Interviewer: The target is large ribosomal subunit protein uL24 from the Parcubacteria group, possibly one domain of it: MNFRKGDRIKMMTGSDRGKAGAVLAAFPKERRIVAEGINVKKKHMRPRKQGQKGELVRMPMPFPASRAALVCGTCDKPTRVGRQSTEGGKARVCKKCGSTL

The starting minibinder is: NRKRRKLKKYYNQLKYKLDEGEFSLDELKELFDKIYKEIKELDKKLKDLERLKKELIEKGIDEDNPPFYAIMMIKIESIIFQ

Predicted structure:
Amino acid sequence: MNFRKGDRIKMMTGSDRGKAGAVLAAFPKERRIVAEGINVKKKHMRPRKQGQKGELVRMPMPFPASRAALVCGTCDKPTRVGRQSTEGGKARVCKKCGSTL
Amino acid sequence: NRKRRKLKKYYNQLKYKLDEGEFSLDELKELFDKIYKEIKELDKKLKDLERLKKELIEKGIDEDNPPFYAIMMIKIESIIFQ
């Protein structure tokens, strides 16, 4: 899995197709991610104090990483991730423009 | 084993509350607290759970924010079912 927290991603399939957002958390072993504004479910939260109104909460829920593509910060397009060896380890590179991701 | 069954029980209760879409913050906190205690007693991957919690708090997503629990549930699931 090529996603890291803080990456920008765009949804390529599913009900959120076309939406973009920042990755909040990535789970490589589970092949799932959570991103701002993606897979948002509306939930009803009961009030803590009797007599107060409940609250509608919007919750970004996890989704399969395969539904998303990384958005390159340089070319501003969904891209595949390449790898390039560097002195500090491997770097992710945009396969469309070659920029470091 | 009996401790894993107890951990699974609390996980399923938390999952149900989140999936059903109706809960109180106190219910989420209580269930998470129970899950945390069970993971601590198993002495298994508690560091992974704490690291994720710290990362979320740094992003402003703490235990008072319901999304915290949905995100943490993924790691809890991994600990239970790996």

All structures and binding effects here are computed by a model, not measured.

What does the binder mutation p.Glu22Asp do?

Designer: Loop residue Glu22 only grazes target His44 and Arg46. Predicted binding is essentially unchanged, although Asp22 forms a salt bridge with Arg46. The starting sequence remains the best design so far.

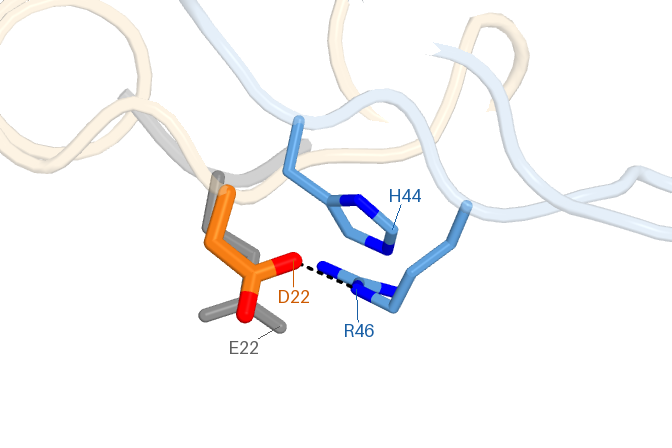
p.Glu22Asp beside target His44 and Arg46, with the old side chain gray, the new one orange and target residues blue. In every panel, a dashed line is a polar contact in that particular model; the text goes by what most predictions agree on, which may be fewer bonds.

Interviewer: What about p.Phe23Tyr, p.Pro67Leu and p.Ser78Arg together?

Designer: Loop residue Phe23 rests against target Lys43, Met45 and Met59. In helix 4, Pro67 contacts target Met59 and Pro60, and Ser78 hydrogen-bonds to target Glu30. The variant is far inferior by the score. No reliable complex emerges, and no single mutation can be blamed.

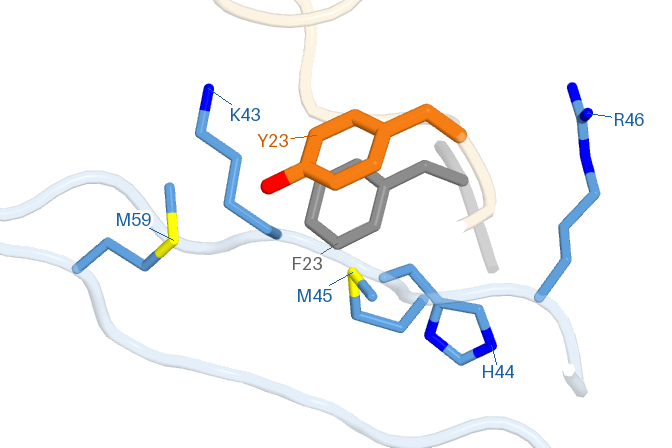
p.Phe23Tyr with target Lys43, Met45 and Met59.

Interviewer: And p.Ser24Gln, p.Pro66Tyr and p.Pro67Asp?

Designer: Loop residue Ser24 skims target Met45 and Arg46, while the prolines cover target Met45, Val57, Met59 and Pro60. This combination is predicted to diminish binding sharply. Its placement is uncertain; added bulk and charge may suit that nonpolar patch poorly.

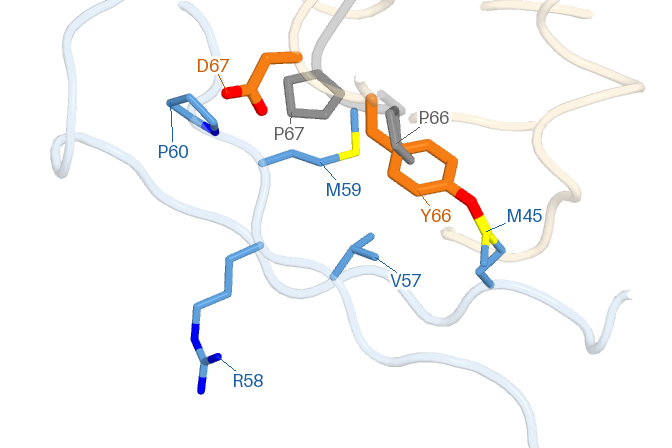
p.Pro66Tyr and p.Pro67Asp with target Met45, Val57, Met59 and Pro60.

Interviewer: How does p.Phe23Gln fare alone?

Designer: Besides packing its ring, Phe23 pairs its backbone with target His44 and Arg46. The variant is a poorer predicted binder, with no dependable docking. Polar glutamine probably cannot replace the ring against the methionines.

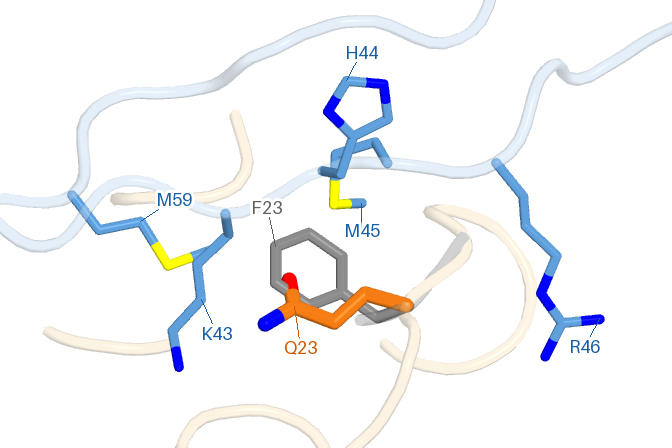
p.Phe23Gln with target His44, Met45, Arg46 and Met59.

Interviewer: What of p.Leu25Trp, p.Ala70Tyr and p.Ile71Tyr?

Designer: Leu25, in helix 2, brushes target Met45. In helix 4, Ala70 meets target Met61, and Ile71 meets target Phe27 and Val34. The trio is expected to reduce affinity. The model cannot place it convincingly, perhaps because three aromatic side chains crowd the interface.

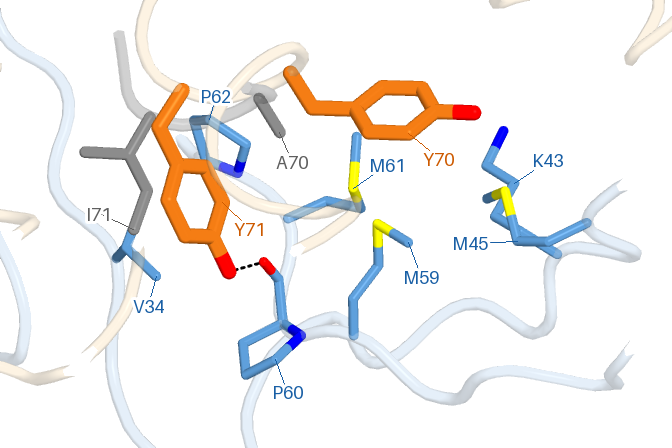
p.Ala70Tyr and p.Ile71Tyr with target Val34 and Met61.

Interviewer: And p.Phe23Asp?

Designer: This replaces the ring lying on target Lys43, Met45 and Met59, and is inferior by the score. Asp23 forms a salt bridge with Lys43, but both it and binder Pro66 lose contact with Met59. Charge pairing apparently cannot repay the lost nonpolar packing.

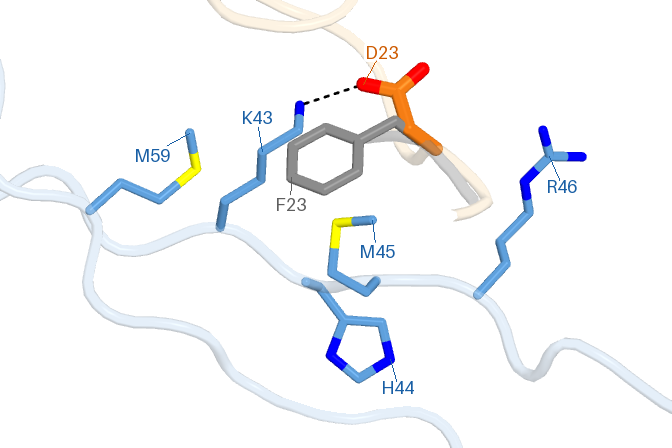
p.Phe23Asp with target Lys43, Met45 and Met59.

Interviewer: What happens with p.Ile74Val?

Designer: Ile74, in helix 4, sits against target Phe27, Glu30 and Pro62. The mutation is predicted to boost binding, giving a new best design so far. Valine keeps the same partners, so contacts don't explain the gain; one carbon fewer may simply fit more easily.

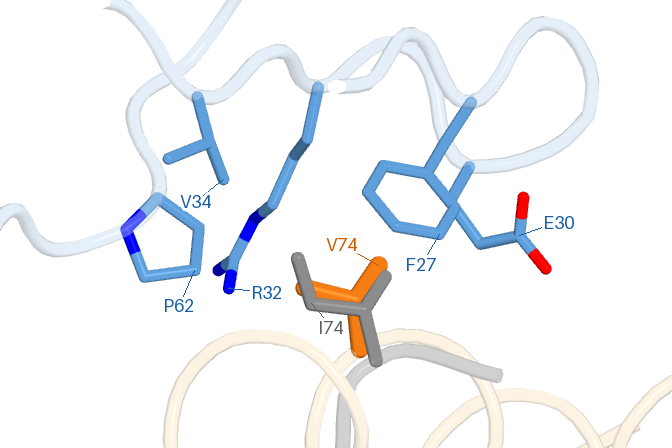
p.Ile74Val with target Phe27, Glu30 and Pro62.

Interviewer: Then p.Lys17Leu on that background?

Designer: Lys17, in helix 1, holds a positive charge near target Arg46. The variant is a better predicted binder and is carried forward. Leu17 makes a backbone hydrogen bond to target Lys43, while binder Asp19 switches its own from Lys43 to target Lys41. Relieving charge repulsion is the likely benefit.

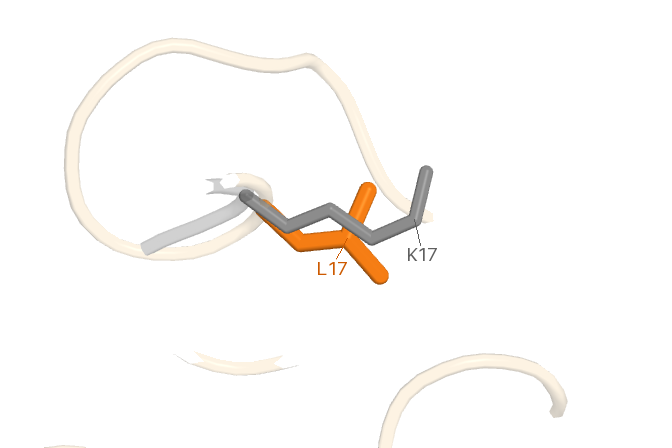
p.Lys17Leu, with no target residue close enough to draw.

Interviewer: How about p.Glu22Trp, p.Pro66Trp and p.Pro67Ile?

Designer: Glu22 now has a backbone hydrogen bond with target Arg46, and the prolines lie on the patch around target Met59. Expected affinity is greatly reduced, and no trustworthy arrangement appears. The prolines may offer both compact packing and rigidity, though neither is tested alone.

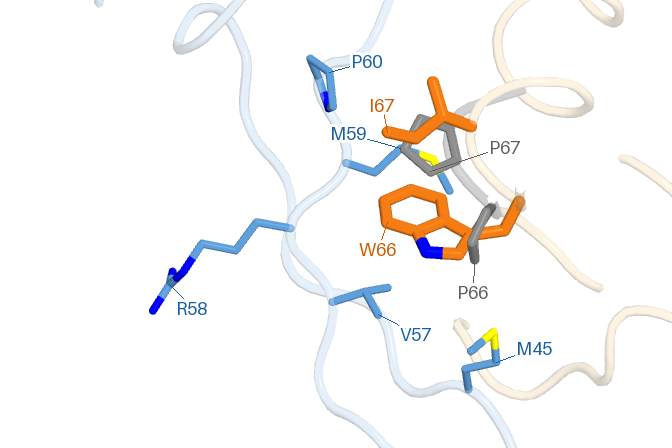
p.Pro66Trp and p.Pro67Ile with target Met45, Val57, Met59 and Pro60.

Interviewer: And p.Gly21Asn, p.Leu25Phe and p.Val74Leu?

Designer: Loop residue Gly21 has a backbone hydrogen bond with target Lys43, Leu25 grazes target Met45, and Val74 contacts target Phe27, Glu30 and Pro62. This is a much poorer predicted binder, with its position unresolved. The loop may need glycine's flexibility, or the larger side chains may not fit.

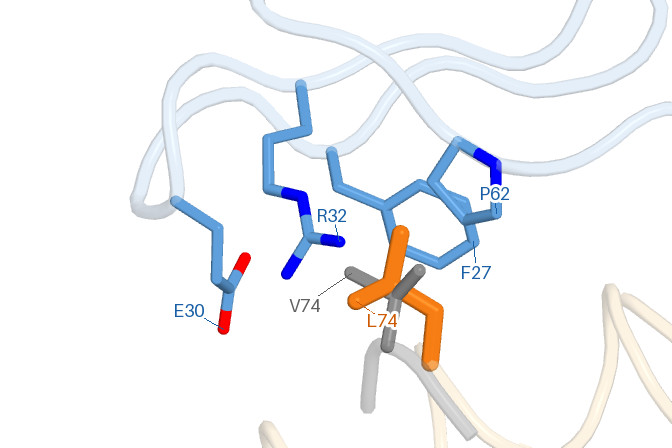
p.Val74Leu with target Phe27, Glu30 and Pro62.

Interviewer: What does p.Leu25Ile do?

Designer: Leu25 hardly reaches target Met45. By the score, the variant is level with the best design so far, which stands. Ile25 leans on target Arg48, apparently too peripheral a contact to matter.

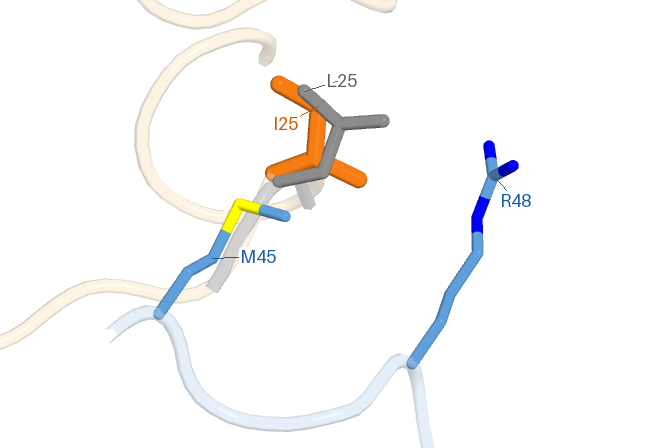
p.Leu25Ile with target Met45 and Arg48.

Interviewer: What about p.Glu22Asp on the current background?

Designer: Glu22 has its backbone hydrogen bond with target Arg46. Expected affinity hardly moves, so the mutation is set aside. Asp22 keeps that bond, which probably depends little on side-chain length.

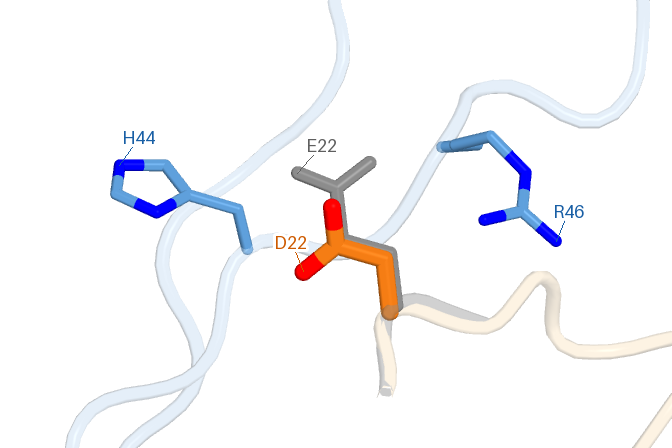
p.Glu22Asp with target His44 and Arg46.

Interviewer: And combining p.Leu18Val, p.Glu22Asp and p.Ile57Lys?

Designer: Leu18, in helix 1, and Glu22 make backbone hydrogen bonds with target Lys43 and Arg46, respectively. Ile57, in helix 3, has no lasting target contact. The combination is expected to enhance affinity, and all three carry forward. Both bonds persist, Val18 adds packing against target Met61, and Lys57 still lacks a steady partner. That packing could explain the gain, but no variant isolates it.

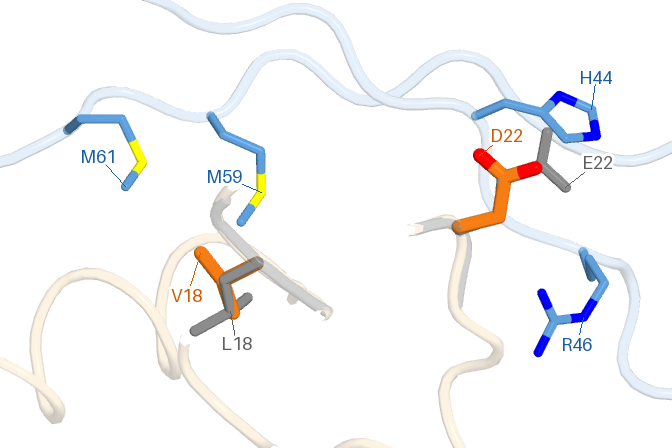
p.Leu18Val and p.Glu22Asp with target Arg46, Met59 and Met61.

Interviewer: How does p.Ala70Trp fare?

Designer: Little Ala70 rests on target Met61. The variant is far inferior by the score. Trp70 spreads across target Met59, Pro60 and Met61 and hydrogen-bonds to Pro60's backbone, but binder Val18 loses Met61 and nearby hydrogen bonds rearrange. The bulky ring probably displaces helix 1, outweighing its added contacts.

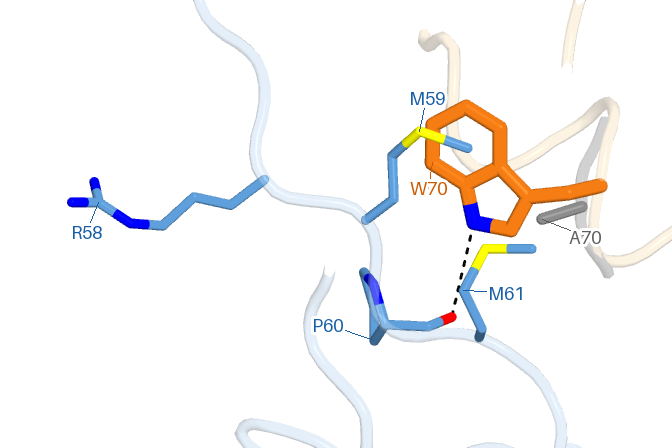
p.Ala70Trp with target Met59, Pro60 and Met61.

Interviewer: And p.Leu46Tyr?

Designer: Binder Leu46, in helix 3, has no consistent target partner. Predicted binding stays about the same, and the mutation is not kept. Tyrosine finds no partner either, and binder Asp19 loses its salt bridge with target Lys41 at little apparent cost.

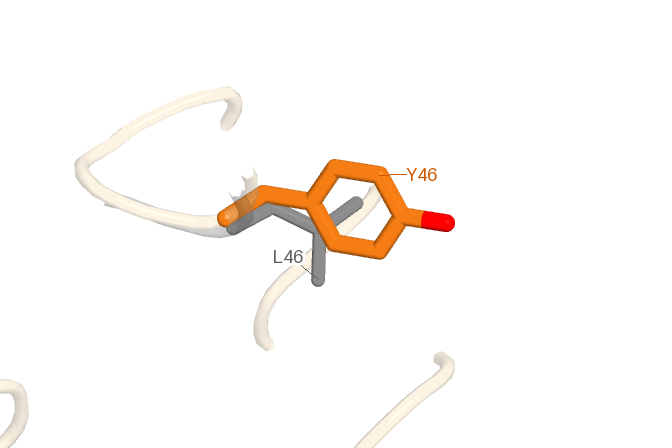
p.Leu46Tyr, with no target residue close enough to draw.

Interviewer: What about p.Glu20Asp?

Designer: Glu20, in helix 1, makes a backbone hydrogen bond to target Lys43. The variant is a comparable predicted binder and is not adopted. Asp20 only skims Lys43, and binder Pro66 loses target Met45, but binder Asp19 gains a backbone bond to Lys43, perhaps compensating.

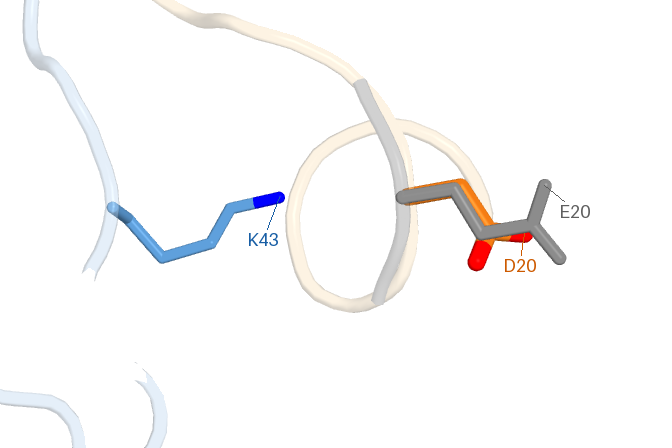
p.Glu20Asp with target Lys43.

Interviewer: And p.Glu20Asp with p.Pro67Lys and p.Lys75Leu?

Designer: Glu20 bonds to target Lys43, and Pro67 contacts target Met59 and Pro60. Lys75, in helix 4, lies on target Phe27 and forms a salt bridge with target Glu30. Together these mutations are predicted to diminish binding. Lys67 loses Met59, while Leu75 loses the bridge and scarcely reaches Phe27. Since p.Glu20Asp alone is neutral, those losses are the likelier causes, despite new packing elsewhere on target Lys5 and Leu24.

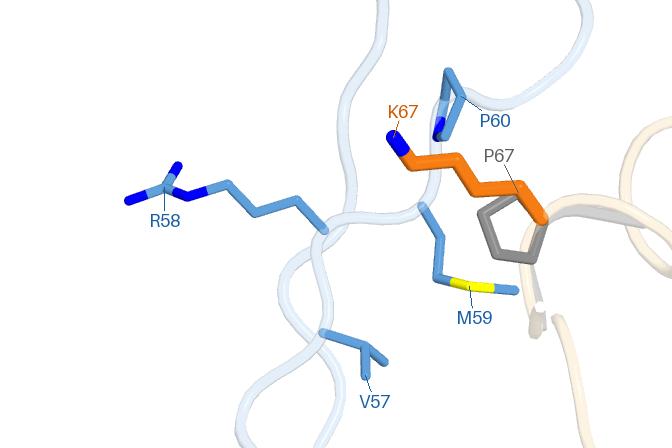
p.Pro67Lys with target Met59 and Pro60.

Interviewer: What of p.Gly21Gln, p.Phe23Tyr and p.Ser78Arg?

Designer: Gly21 bonds to target Lys43, Phe23 lies on target Lys43 and Met45, and Ser78 hydrogen-bonds to target Glu30. This is a far poorer predicted binder, with no credible docking. The earlier variant containing p.Phe23Tyr and p.Ser78Arg behaves similarly, casting suspicion on that pair without separating them.

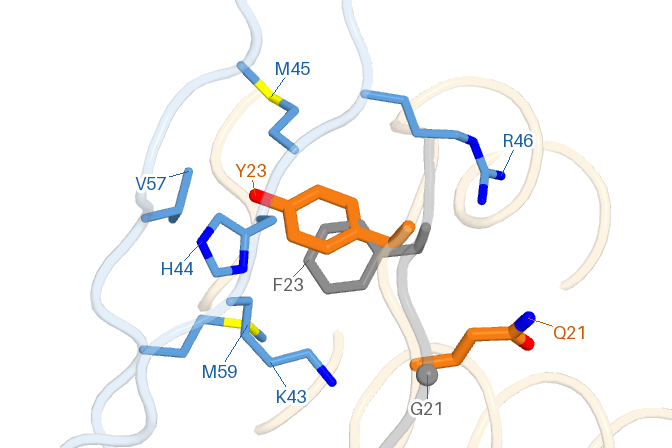
p.Gly21Gln and p.Phe23Tyr with target Lys43, Met45 and Arg46.

Interviewer: Which design is best overall?

Designer: The one carrying p.Lys17Leu, p.Leu18Val, p.Glu22Asp, p.Ile57Lys and p.Ile74Val is far superior to the start by the score, with a confidently predicted interface: NRKRRKLKKYYNQLKYLVDEGDFSLDELKELFDKIYKEIKELDKKLKDLERLKKELKEKGIDEDNPPFYAIMMVKIESIIFQ

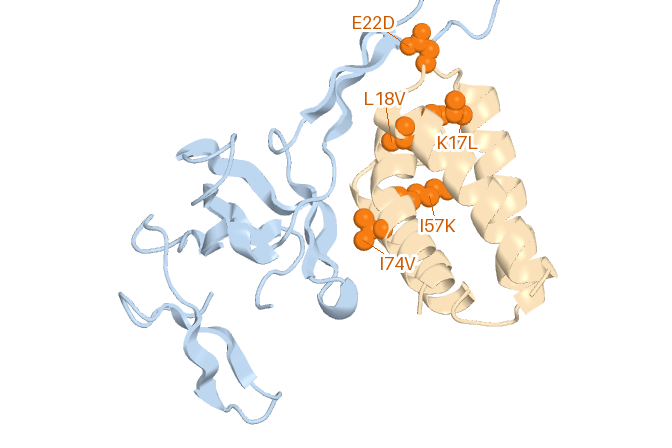
The final complex, with the target pale blue, the binder pale orange and side chains that differ from the start as orange spheres.

Interviewer: What does this target want from a binder?

Designer: The predictions favor compact nonpolar side chains on helix 4: Pro66 and Pro67 on the patch around target Met59, Ala70 against target Met61, and Ile71 and Val74 against target Phe27. They also favor Phe23 on target Lys43 and Met45, an uncharged residue at binder position 17, and possibly Val18 beside target Met61.

Binder residues 17 to 23 supply backbone hydrogen bonds to target Lys41, Lys43 and Arg46. Around these, binder Asp19, Asp26, Glu27 and Glu77 pair with target Lys41, Arg48, Arg46 and Arg32, respectively, while binder Lys75 and Ser78 engage target Glu30.

The predictions argue against a bulky residue at binder position 70, a polar one at 23 or a positive charge at 17. Replacing Gly21 or the two prolines also looks risky, though that evidence comes only from combined mutations.